# Side-chain chemistry at a minibinder interface with an acyl carrier protein

A surface that mixes exposed aliphatic side chains with carboxylates poses a chemical problem: a binder must cover the nonpolar groups while leaving the neighbouring charges solvated or paired. The target here, an acyl carrier protein from Actinomycetes, presented such a surface to a helical minibinder of 93 residues. All structures and binding effects were model predictions, and experiments might show otherwise.

Target sequence: MAVEVSADQVRDAVKAYLGRFLDDMDGMEDVDLISGGLLDSLVAVQLIDFIQNRFGVTVDDEDLEIANFDSVNRVVAFVERKRGRA

Starting binder sequence: SESALEIFREGASKFDDPEAREIFVRLIEAFYGNDLDALEEVMAEFRKISIEDRARIFKEALEEVEKIDDSPKARRAARLLRFAGLIFLKQLQ

Co-folded model of the target and the binder:
């Protein structure tokens, strides 16, 4: 299916997923999730798996850096970069 | 399939605490099988154990996954476990 997902749709999906682990994601798009201690290591790995399956992107060894996933907006930027929308 | 489970069980024998042993096996199985639901379930138990046991579980899990042959599943599990360990160490500071 050739449905293109917008950056806003990526952001909404990431926030909805993280809502399983955090109480309120409103206004928290730039909050440091991992380095700020909000997500532990296992939830962070779940986020990576979610991103790969939900958006069809591949997280390579070189991509496994905290900075790529340390906020909702960083995750959105990462997904956009892997989709070639840089 | 049977050899991967035997390797995981052998690694689990290194834990004297039955609860830590069970969490180790469940964690490895979730990573190796790419099973998000299983991972979510084990996370609740993983958070209840000591920091020392959590560090041991990451270390042992990585060692056991690296013993499995060079399959795409084993490489994926090893990459994610290594990243999880990096995050864990970062958050101790």
């Amino acid at each position: 299916m050739a449905v293109e997902v917008s950056a806003d749709q990526v952001r909404d999906a990431v926030k909805a997923y993280l809502g399983r682990f955090l109480d309120d994601m409103d206004g928290m798009e730039d909050v440091d999730l991992i380095s700020g201690g909000l997500l532990d290591s296992l939830v962070a790995v779940q986020l990576i798996d979610f991103i790969q399956n939900r958006f069809g992107v591949t997280v390579d060894d070189e991509d496994l850096e905290i900075a790529n996933f340390d906020s909702v907006n960083r995750v959105v930027a990462f997904v956009e970069r892997k989709r070639g929308r840089a | 399939s049977e050899s991967a489970l035997e390797i995981f069980r052998e690694g689990a024998s290194k834990f004297d605490d039955p609860e830590a042993r069970e969490i180790f096996v469940r964690l490895i199985e979730a990573f190796y099988g790419n099973d998000l639901d299983a991972l979510e379930e084990v996370m609740a138990e993983f958070r209840k154990i000591s920091i020392e046991d959590r560090a041991r579980i990451f270390k042992e899990a990585l060692e056991e996954v690296e013993k499995i042959d060079d399959s795409p599943k084993a490489r994926r599990a090893a990459r994610l476990l290594r990243f999880a360990g990096l995050i864990f160490l970062k958050q101790l500071q």

In the starting complex, binder Leu27, Phe31, Met43, Phe46 and Phe58 surrounded target Leu42. Binder Phe83 and Ile87 covered a second nonpolar patch around target Ile66, while arginines paired with target Asp40, Asp49 and Asp61. A script chose the mutations, and each candidate was built from and compared with the reference, the best design up to that point. Residues below belong to the binder unless assigned to the target.

1. The first candidate carried L36Q+K90L. Leu36 had rested against target Asp49, and Lys90 against target Ile66. Predicted affinity increased, and this design became the reference. Gln36 kept the aspartate contact and added a backbone hydrogen bond with target Gln46, while Leu90 lay against target Ser35. An amide plausibly suited the acidic neighbourhood better than leucine, although the two mutations were not tested separately.

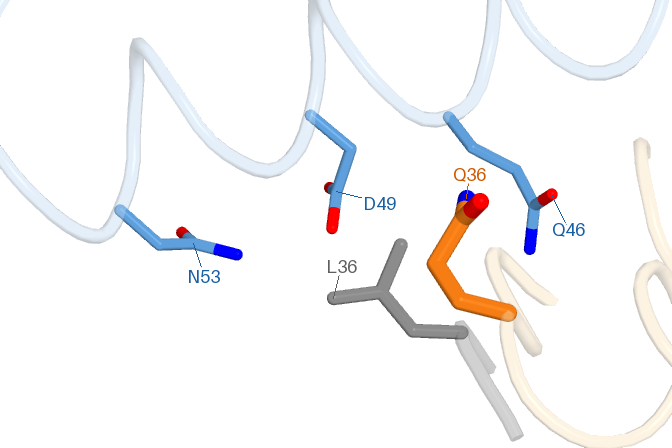
L36Q beside target Gln46, Asp49 and Asn53, with the old side chain in gray, the new one in orange and target residues in blue. Throughout, dashed lines are the polar contacts of just the one model drawn; the text goes by what most predictions agree on, which may be fewer bonds.

2. R47K+F83L altered an arginine paired with target Asp40 and a ring lying across target Ile48, Leu64, Glu65 and Ile66. The candidate ranked far worse and was discarded. It could not be placed reliably on the target, so its contacts were unknown. Leucine may have been too small to span the patch, or lysine a poorer partner for the carboxylate.

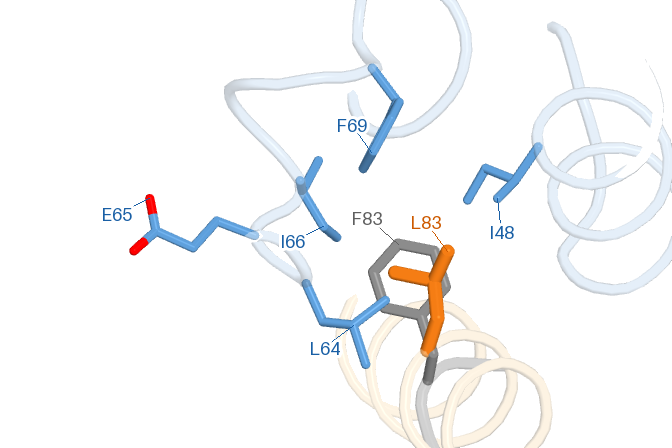
F83L with target Ile48, Leu64, Glu65, Ile66 and Phe69.

3. Two phenylalanines were replaced in F31Y+F88H. Phe31 had contacted target Leu42 and Val45, whereas Phe88 only grazed target Ser41. Predicted affinity decreased sharply, and the reference stood. No dependable binding arrangement emerged. Both mutations added polarity, and a tyrosine hydroxyl could have been costly to bury against aliphatic side chains.

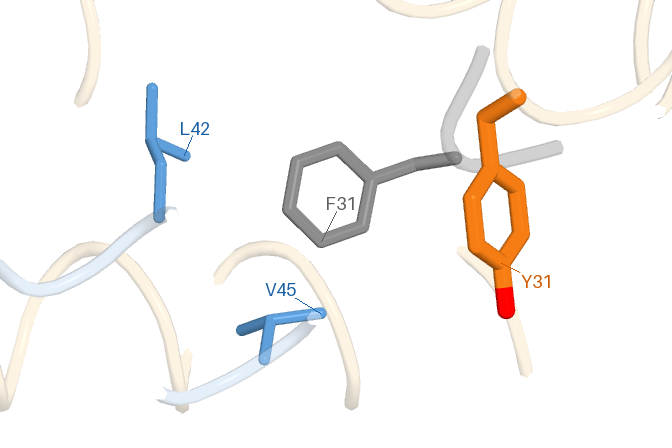
F31Y, laid onto the earlier design's pose, with target Leu42 and Val45.

4. F46M+L80I changed Phe46, which touched target Leu42, and Leu80, which scarcely reached target Val45. This pair underperformed badly in silico and was dropped. Met46 still met target Leu42, and Ile80 engaged target Val45 and Ile48, but Leu27 and Phe31 both lost contact with target Leu42. The pocket around that leucine had apparently loosened, at a cost that new contacts did not repay.

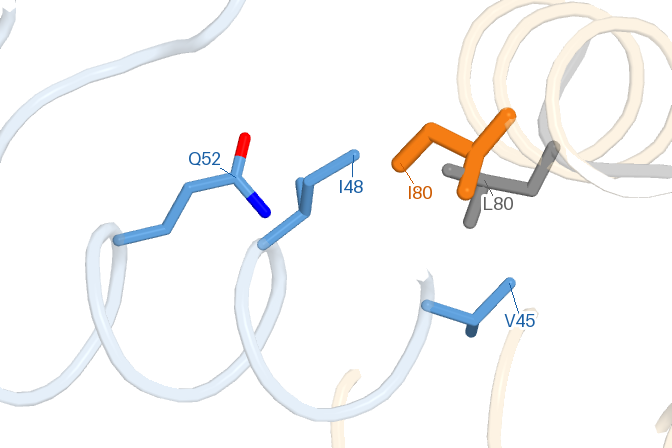
L80I with target Val45, Ile48 and Gln52.

5. In G33E+E40F, the glycine had no persistent partner on the target, and Glu40 had formed a salt bridge with target Arg20. The candidate ranked higher, and both mutations were carried forward. Phe40 lay against target Arg20, Phe21 and Gln46, and Leu39 gained contact with target Leu42. This packing may have compensated for the lost ion pair. Glu33 made no lasting contact, but an indirect contribution through its helix remained possible.

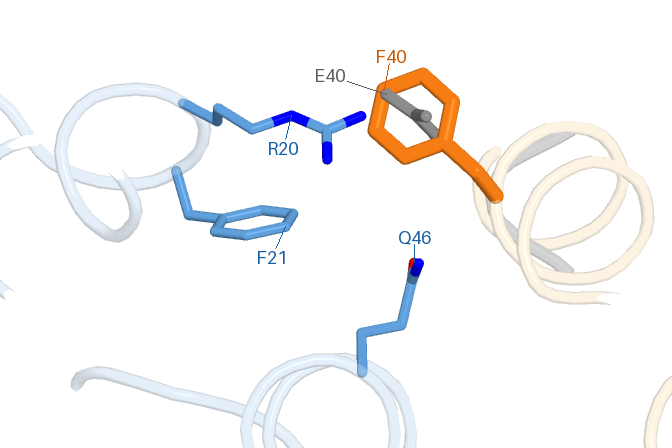
E40F with target Arg20, Phe21 and Gln46.

6. L27M+F88H combined a mutation beside target Leu42 with one at the marginal contact between Phe88 and target Ser41. The design was predicted to bind worse and was not kept. Both new residues made the same contacts as the old, leaving the loss unexplained. Because His88 here allowed a defined complex, Tyr31 became the likelier source of the disruption in candidate 3.

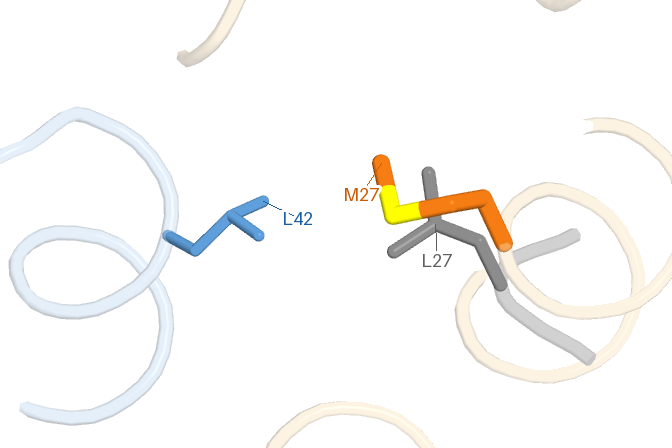
L27M with target Leu42.

7. N34G+L39M replaced a loop asparagine at the fringe of target Asp49 and a leucine touching target Leu42 and Gln46. It ranked far lower, leaving the reference in place. Gly34 remained peripheral, and Met39 retained only target Gln46. Nearby, Gln36 lost target Asp49 and Phe40 lost target Gln46. A branched leucine may have seated this helix better than methionine, although a more flexible loop could also have mattered.

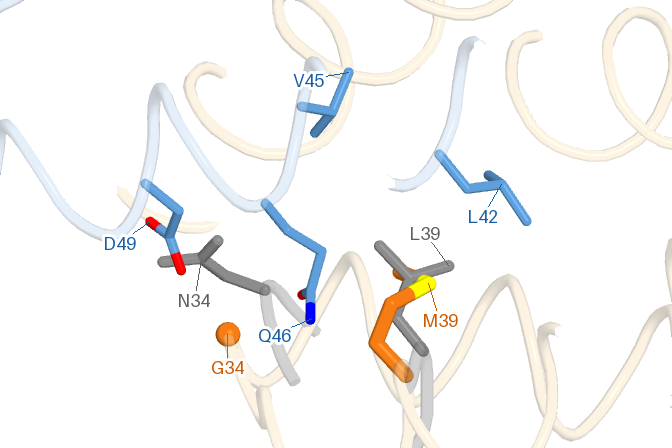
L39M and N34G with target Leu42, Val45, Gln46 and Asp49.

8. Next came M43R+R79K. Met43 had touched target Phe21, Leu42 and Val43, while Arg79 had contacted target Leu64 and paired with target Asp61. The candidate outperformed the reference in silico and replaced it. Arg43 still lay against target Leu42 and Val43, and took over from Arg47 the salt bridge to target Asp40. Lys79 merely touched target Asp61, but Arg76 now paired with that residue and hydrogen-bonded to target Gln52 and the backbone of target Val59. Arginine probably suited position 43 by offering both an aliphatic stem and a charged tip, though the rearrangement of Arg76 could equally have produced the gain.

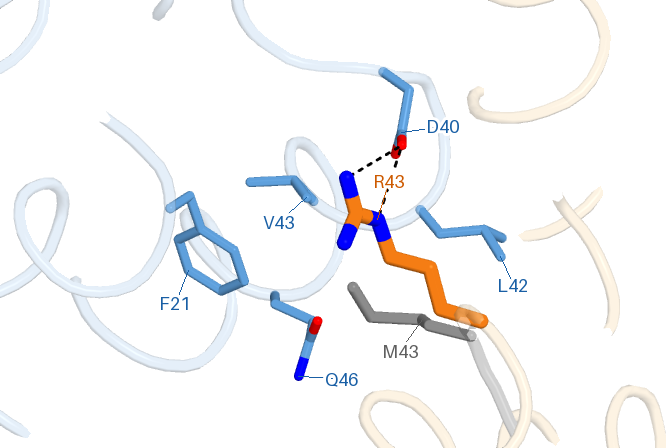
M43R with target Phe21, Asp40, Leu42, Val43 and Gln46.

9. V65L+A74V enlarged two residues that had no consistent contact with the target. Predicted affinity was essentially unchanged, and the reference was retained. Neither new side chain engaged the target, and the binder's helices seemed to accommodate the added bulk.

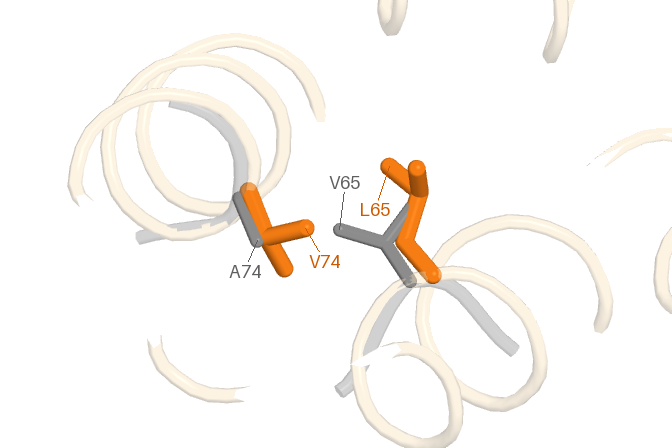
V65L and A74V, with no target residue near enough to be drawn.

10. L27M+A74V paired two earlier mutations, the first at a contact with target Leu42 and the second away from the interface. A large decrease in predicted affinity followed, and the pair was rejected. Met27 still touched target Leu42, but Phe58 no longer did. Val74 stayed out of contact, and Leu86 gained target Ile66. Since Val74 had been tolerated in candidate 9 and both Met27 candidates ranked lower, methionine was the likelier cause, perhaps through a change in pocket shape.

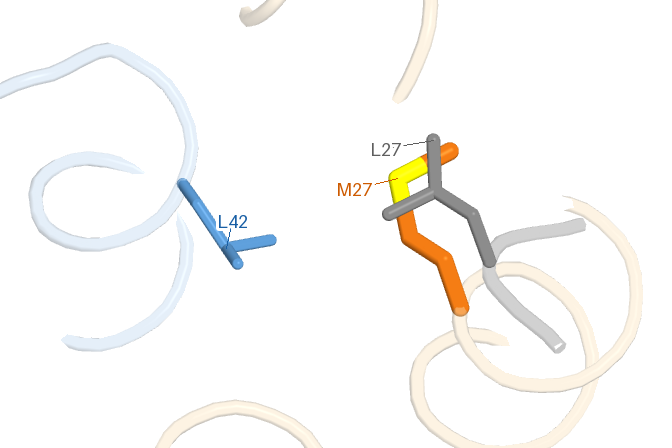
L27M beside target Leu42.

11. N34G+F40E removed an asparagine that by now hydrogen-bonded to target Asp49 and a ring resting on target Arg20 and Phe21. The candidate ranked about level with the reference and was not adopted. Glu40 restored the salt bridge to target Arg20, Gly34 had no stable partner, and Gln36 lost its backbone hydrogen bond. Ion pairing and aromatic packing therefore appeared roughly interchangeable at position 40. The tolerance of Gly34 also pointed to Met39 as the main liability in candidate 7.

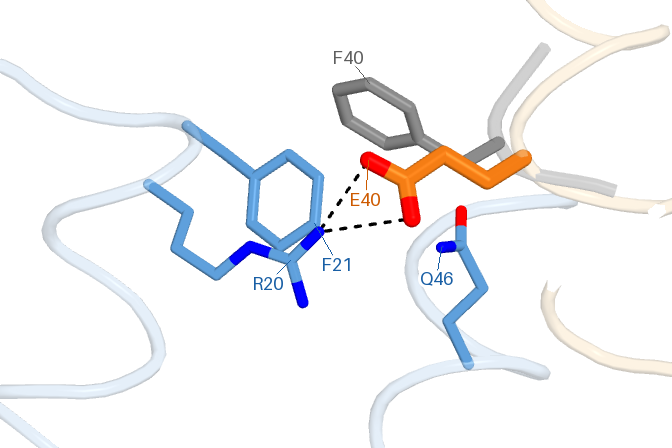
F40E with target Arg20, Phe21 and Gln46.

12. F40E+I87V again removed the ring from target Arg20 and Phe21, and shortened an isoleucine touching target Ile34, Ser41 and Ile66. The ranking hardly moved, so the reference stayed. Glu40 paired with target Arg20, and Val87 preserved the isoleucine's contacts. Gln36 lost its backbone hydrogen bond, while Phe83 gained target Ala44 and Leu90 gained target Ile66. A smaller branched side chain seemed adequate at position 87 in this setting.

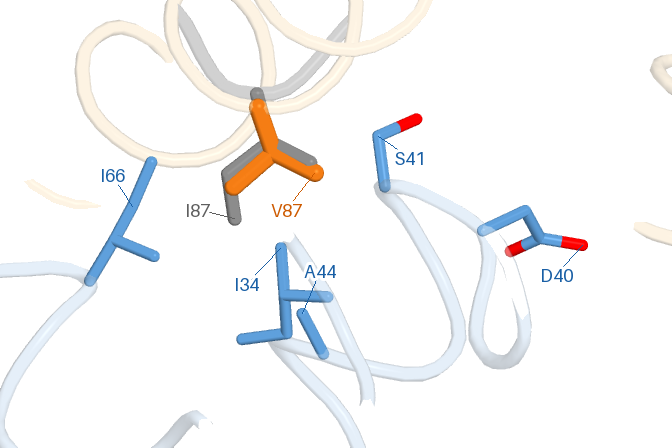
I87V with target Ile34, Asp40, Ser41, Ala44 and Ile66.

13. L39E+Q91L altered binder Leu39, then in contact with target Leu42, Val45 and Gln46, and Gln91, which hydrogen-bonded to the backbone of target Ile34 and target Leu39. The design was predicted to bind far worse and was set aside. Glu39 kept target Gln46, adding a backbone hydrogen bond, but lost the aliphatic contacts and sat close to target Asp49. Leu91 only brushed target Ile34. Charge repulsion, poorer packing and loss of the glutamine's hydrogen bonds could each have contributed.

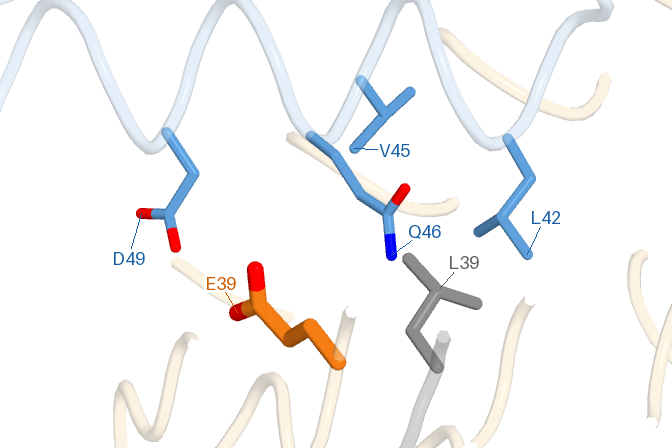
L39E with target Leu42, Val45, Gln46 and Asp49.

14. In N34E+L39Q, the asparagine bonded to target Asp49 became an acid, and the leucine against target Leu42, Val45 and Gln46 became an amide. This candidate ranked far below the reference and was discarded. Glu34 made no sustained contact, Gln39 touched only target Gln46, and Gln36 exchanged its usual partners for target Tyr17. Even a neutral polar group seemed a poor substitute for Leu39, although Glu34 may also have been repelled by target Asp49.

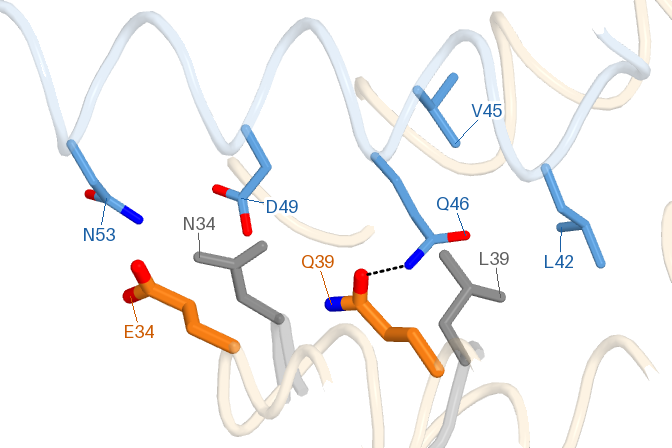
L39Q and N34E with target Leu42, Val45, Gln46, Asp49 and Asn53.

15. L39Q+I87N placed amides where Leu39 had met target Leu42, Val45 and Gln46 and where Ile87 had met target Ile34, Ser41 and Ile66. It underperformed by a wide margin in silico and was not kept. The modelled complex was too uncertain for contacts to be assigned. Adding polarity at both nonpolar patches probably removed much of the benefit of burying them.

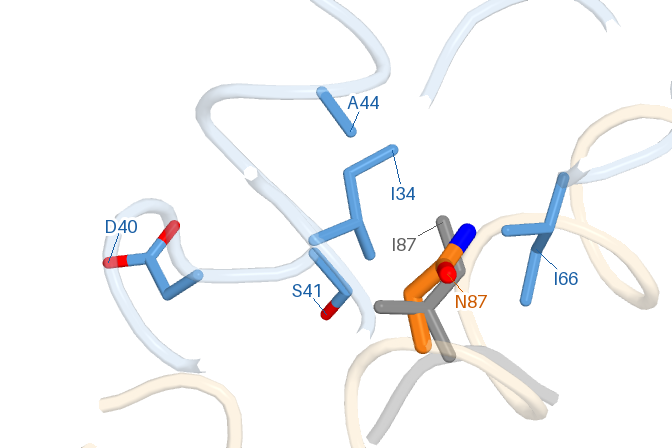
I87N with target Ile34, Asp40, Ser41, Ala44 and Ile66.

16. R43K+L90N changed the arginine spanning target Asp40, Leu42 and Val43, and a leucine in slight contact with target Ile66. Predicted affinity decreased, and the reference held. Lys43 kept the nonpolar contacts but hydrogen-bonded to target Gln46, leaving target Asp40 to Arg47. Asn90 lay against target Ile66, while Phe40 lost target Arg20 and Arg76 lost its hydrogen bonds to target Gln52 and Val59. Positive charge alone may not have reproduced arginine's reach and geometry, though an effect of Asn90 was not excluded.

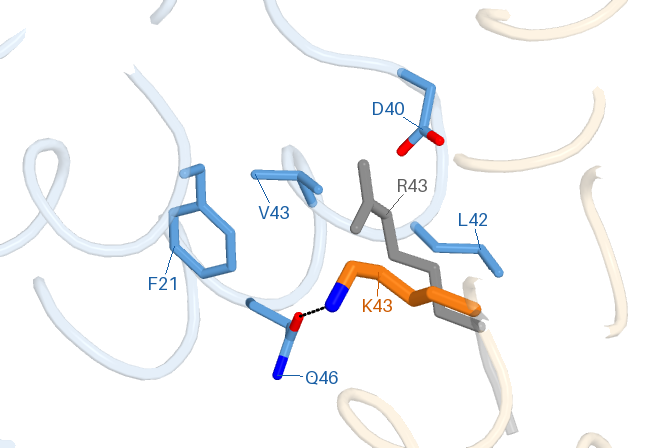
R43K with target Phe21, Asp40, Leu42, Val43 and Gln46.

17. Q36E+I87V put a charge on the residue touching target Gln46 and Asp49, and trimmed the one touching target Ile34, Ser41 and Ile66. The candidate ranked lower and was rejected. Val87 kept its partners, but Glu36 turned to hydrogen-bond with target Tyr17 and pair with target Arg20. Arg76 left target Gln52, Val59 and Asp61 for target Asp49. Given the tolerance of Val87 in candidate 12, the likelier cause was Glu36, whose avoidance of the nearby aspartate may have reorganised the polar contacts.

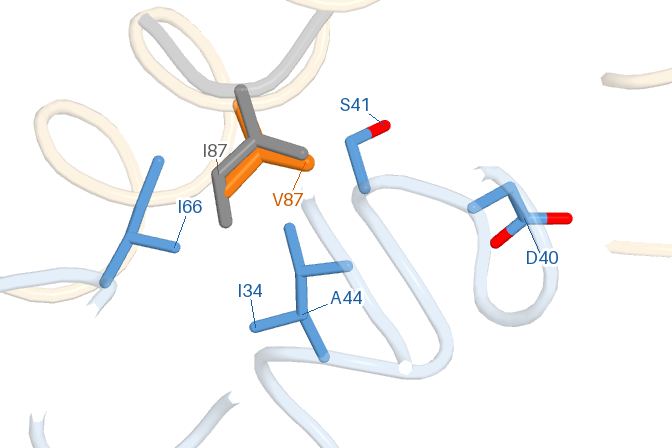
I87V beside target Ile34, Asp40, Ser41, Ala44 and Ile66.

The best design overall was candidate 8, which carried G33E+L36Q+E40F+M43R+R79K+K90L. It ranked far better than the starting design, and its interface was predicted with confidence.

Final binder sequence: SESALEIFREGASKFDDPEAREIFVRLIEAFYENDQDALFEVRAEFRKISIEDRARIFKEALEEVEKIDDSPKARRAAKLLRFAGLIFLLQLQ

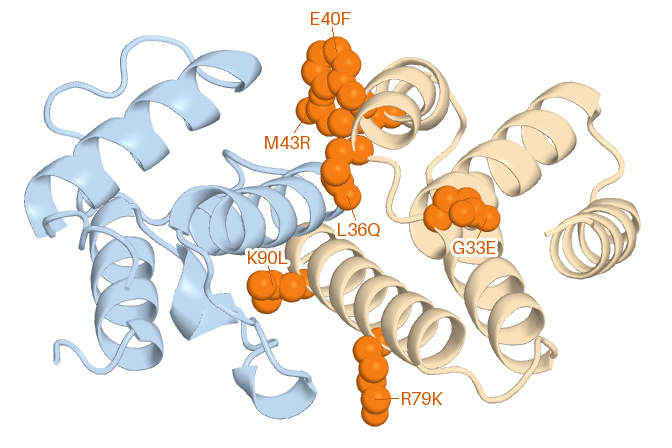
The final complex, with the target in pale blue, the binder in pale orange and side chains that differ from the start as orange spheres.

Taken together, the predictions favored a nonpolar pocket around target Leu42, formed by Leu27, Phe31, Leu39, Phe46 and Phe58. On the second patch they favored aromatic Phe83 and a branched aliphatic residue at position 87, with Gln91 nearby bonding to the target backbone. Around these patches, the preferred design met target Asp40 with Arg43, target Asp61 with Arg76 and Lys79, and target Asp49 with neutral amides, of which Gln36 appeared more important than Asn34. Position 40 accepted either phenylalanine or glutamate opposite target Arg20.

Because mutations came in pairs, these preferences remained inferences. Within that limit, the predictions disfavored methionine in place of pocket residues 27, 39 or 46, added polarity at positions 31, 39 or 87, leucine at positions 83 or 91, and new carboxylates near target Asp49.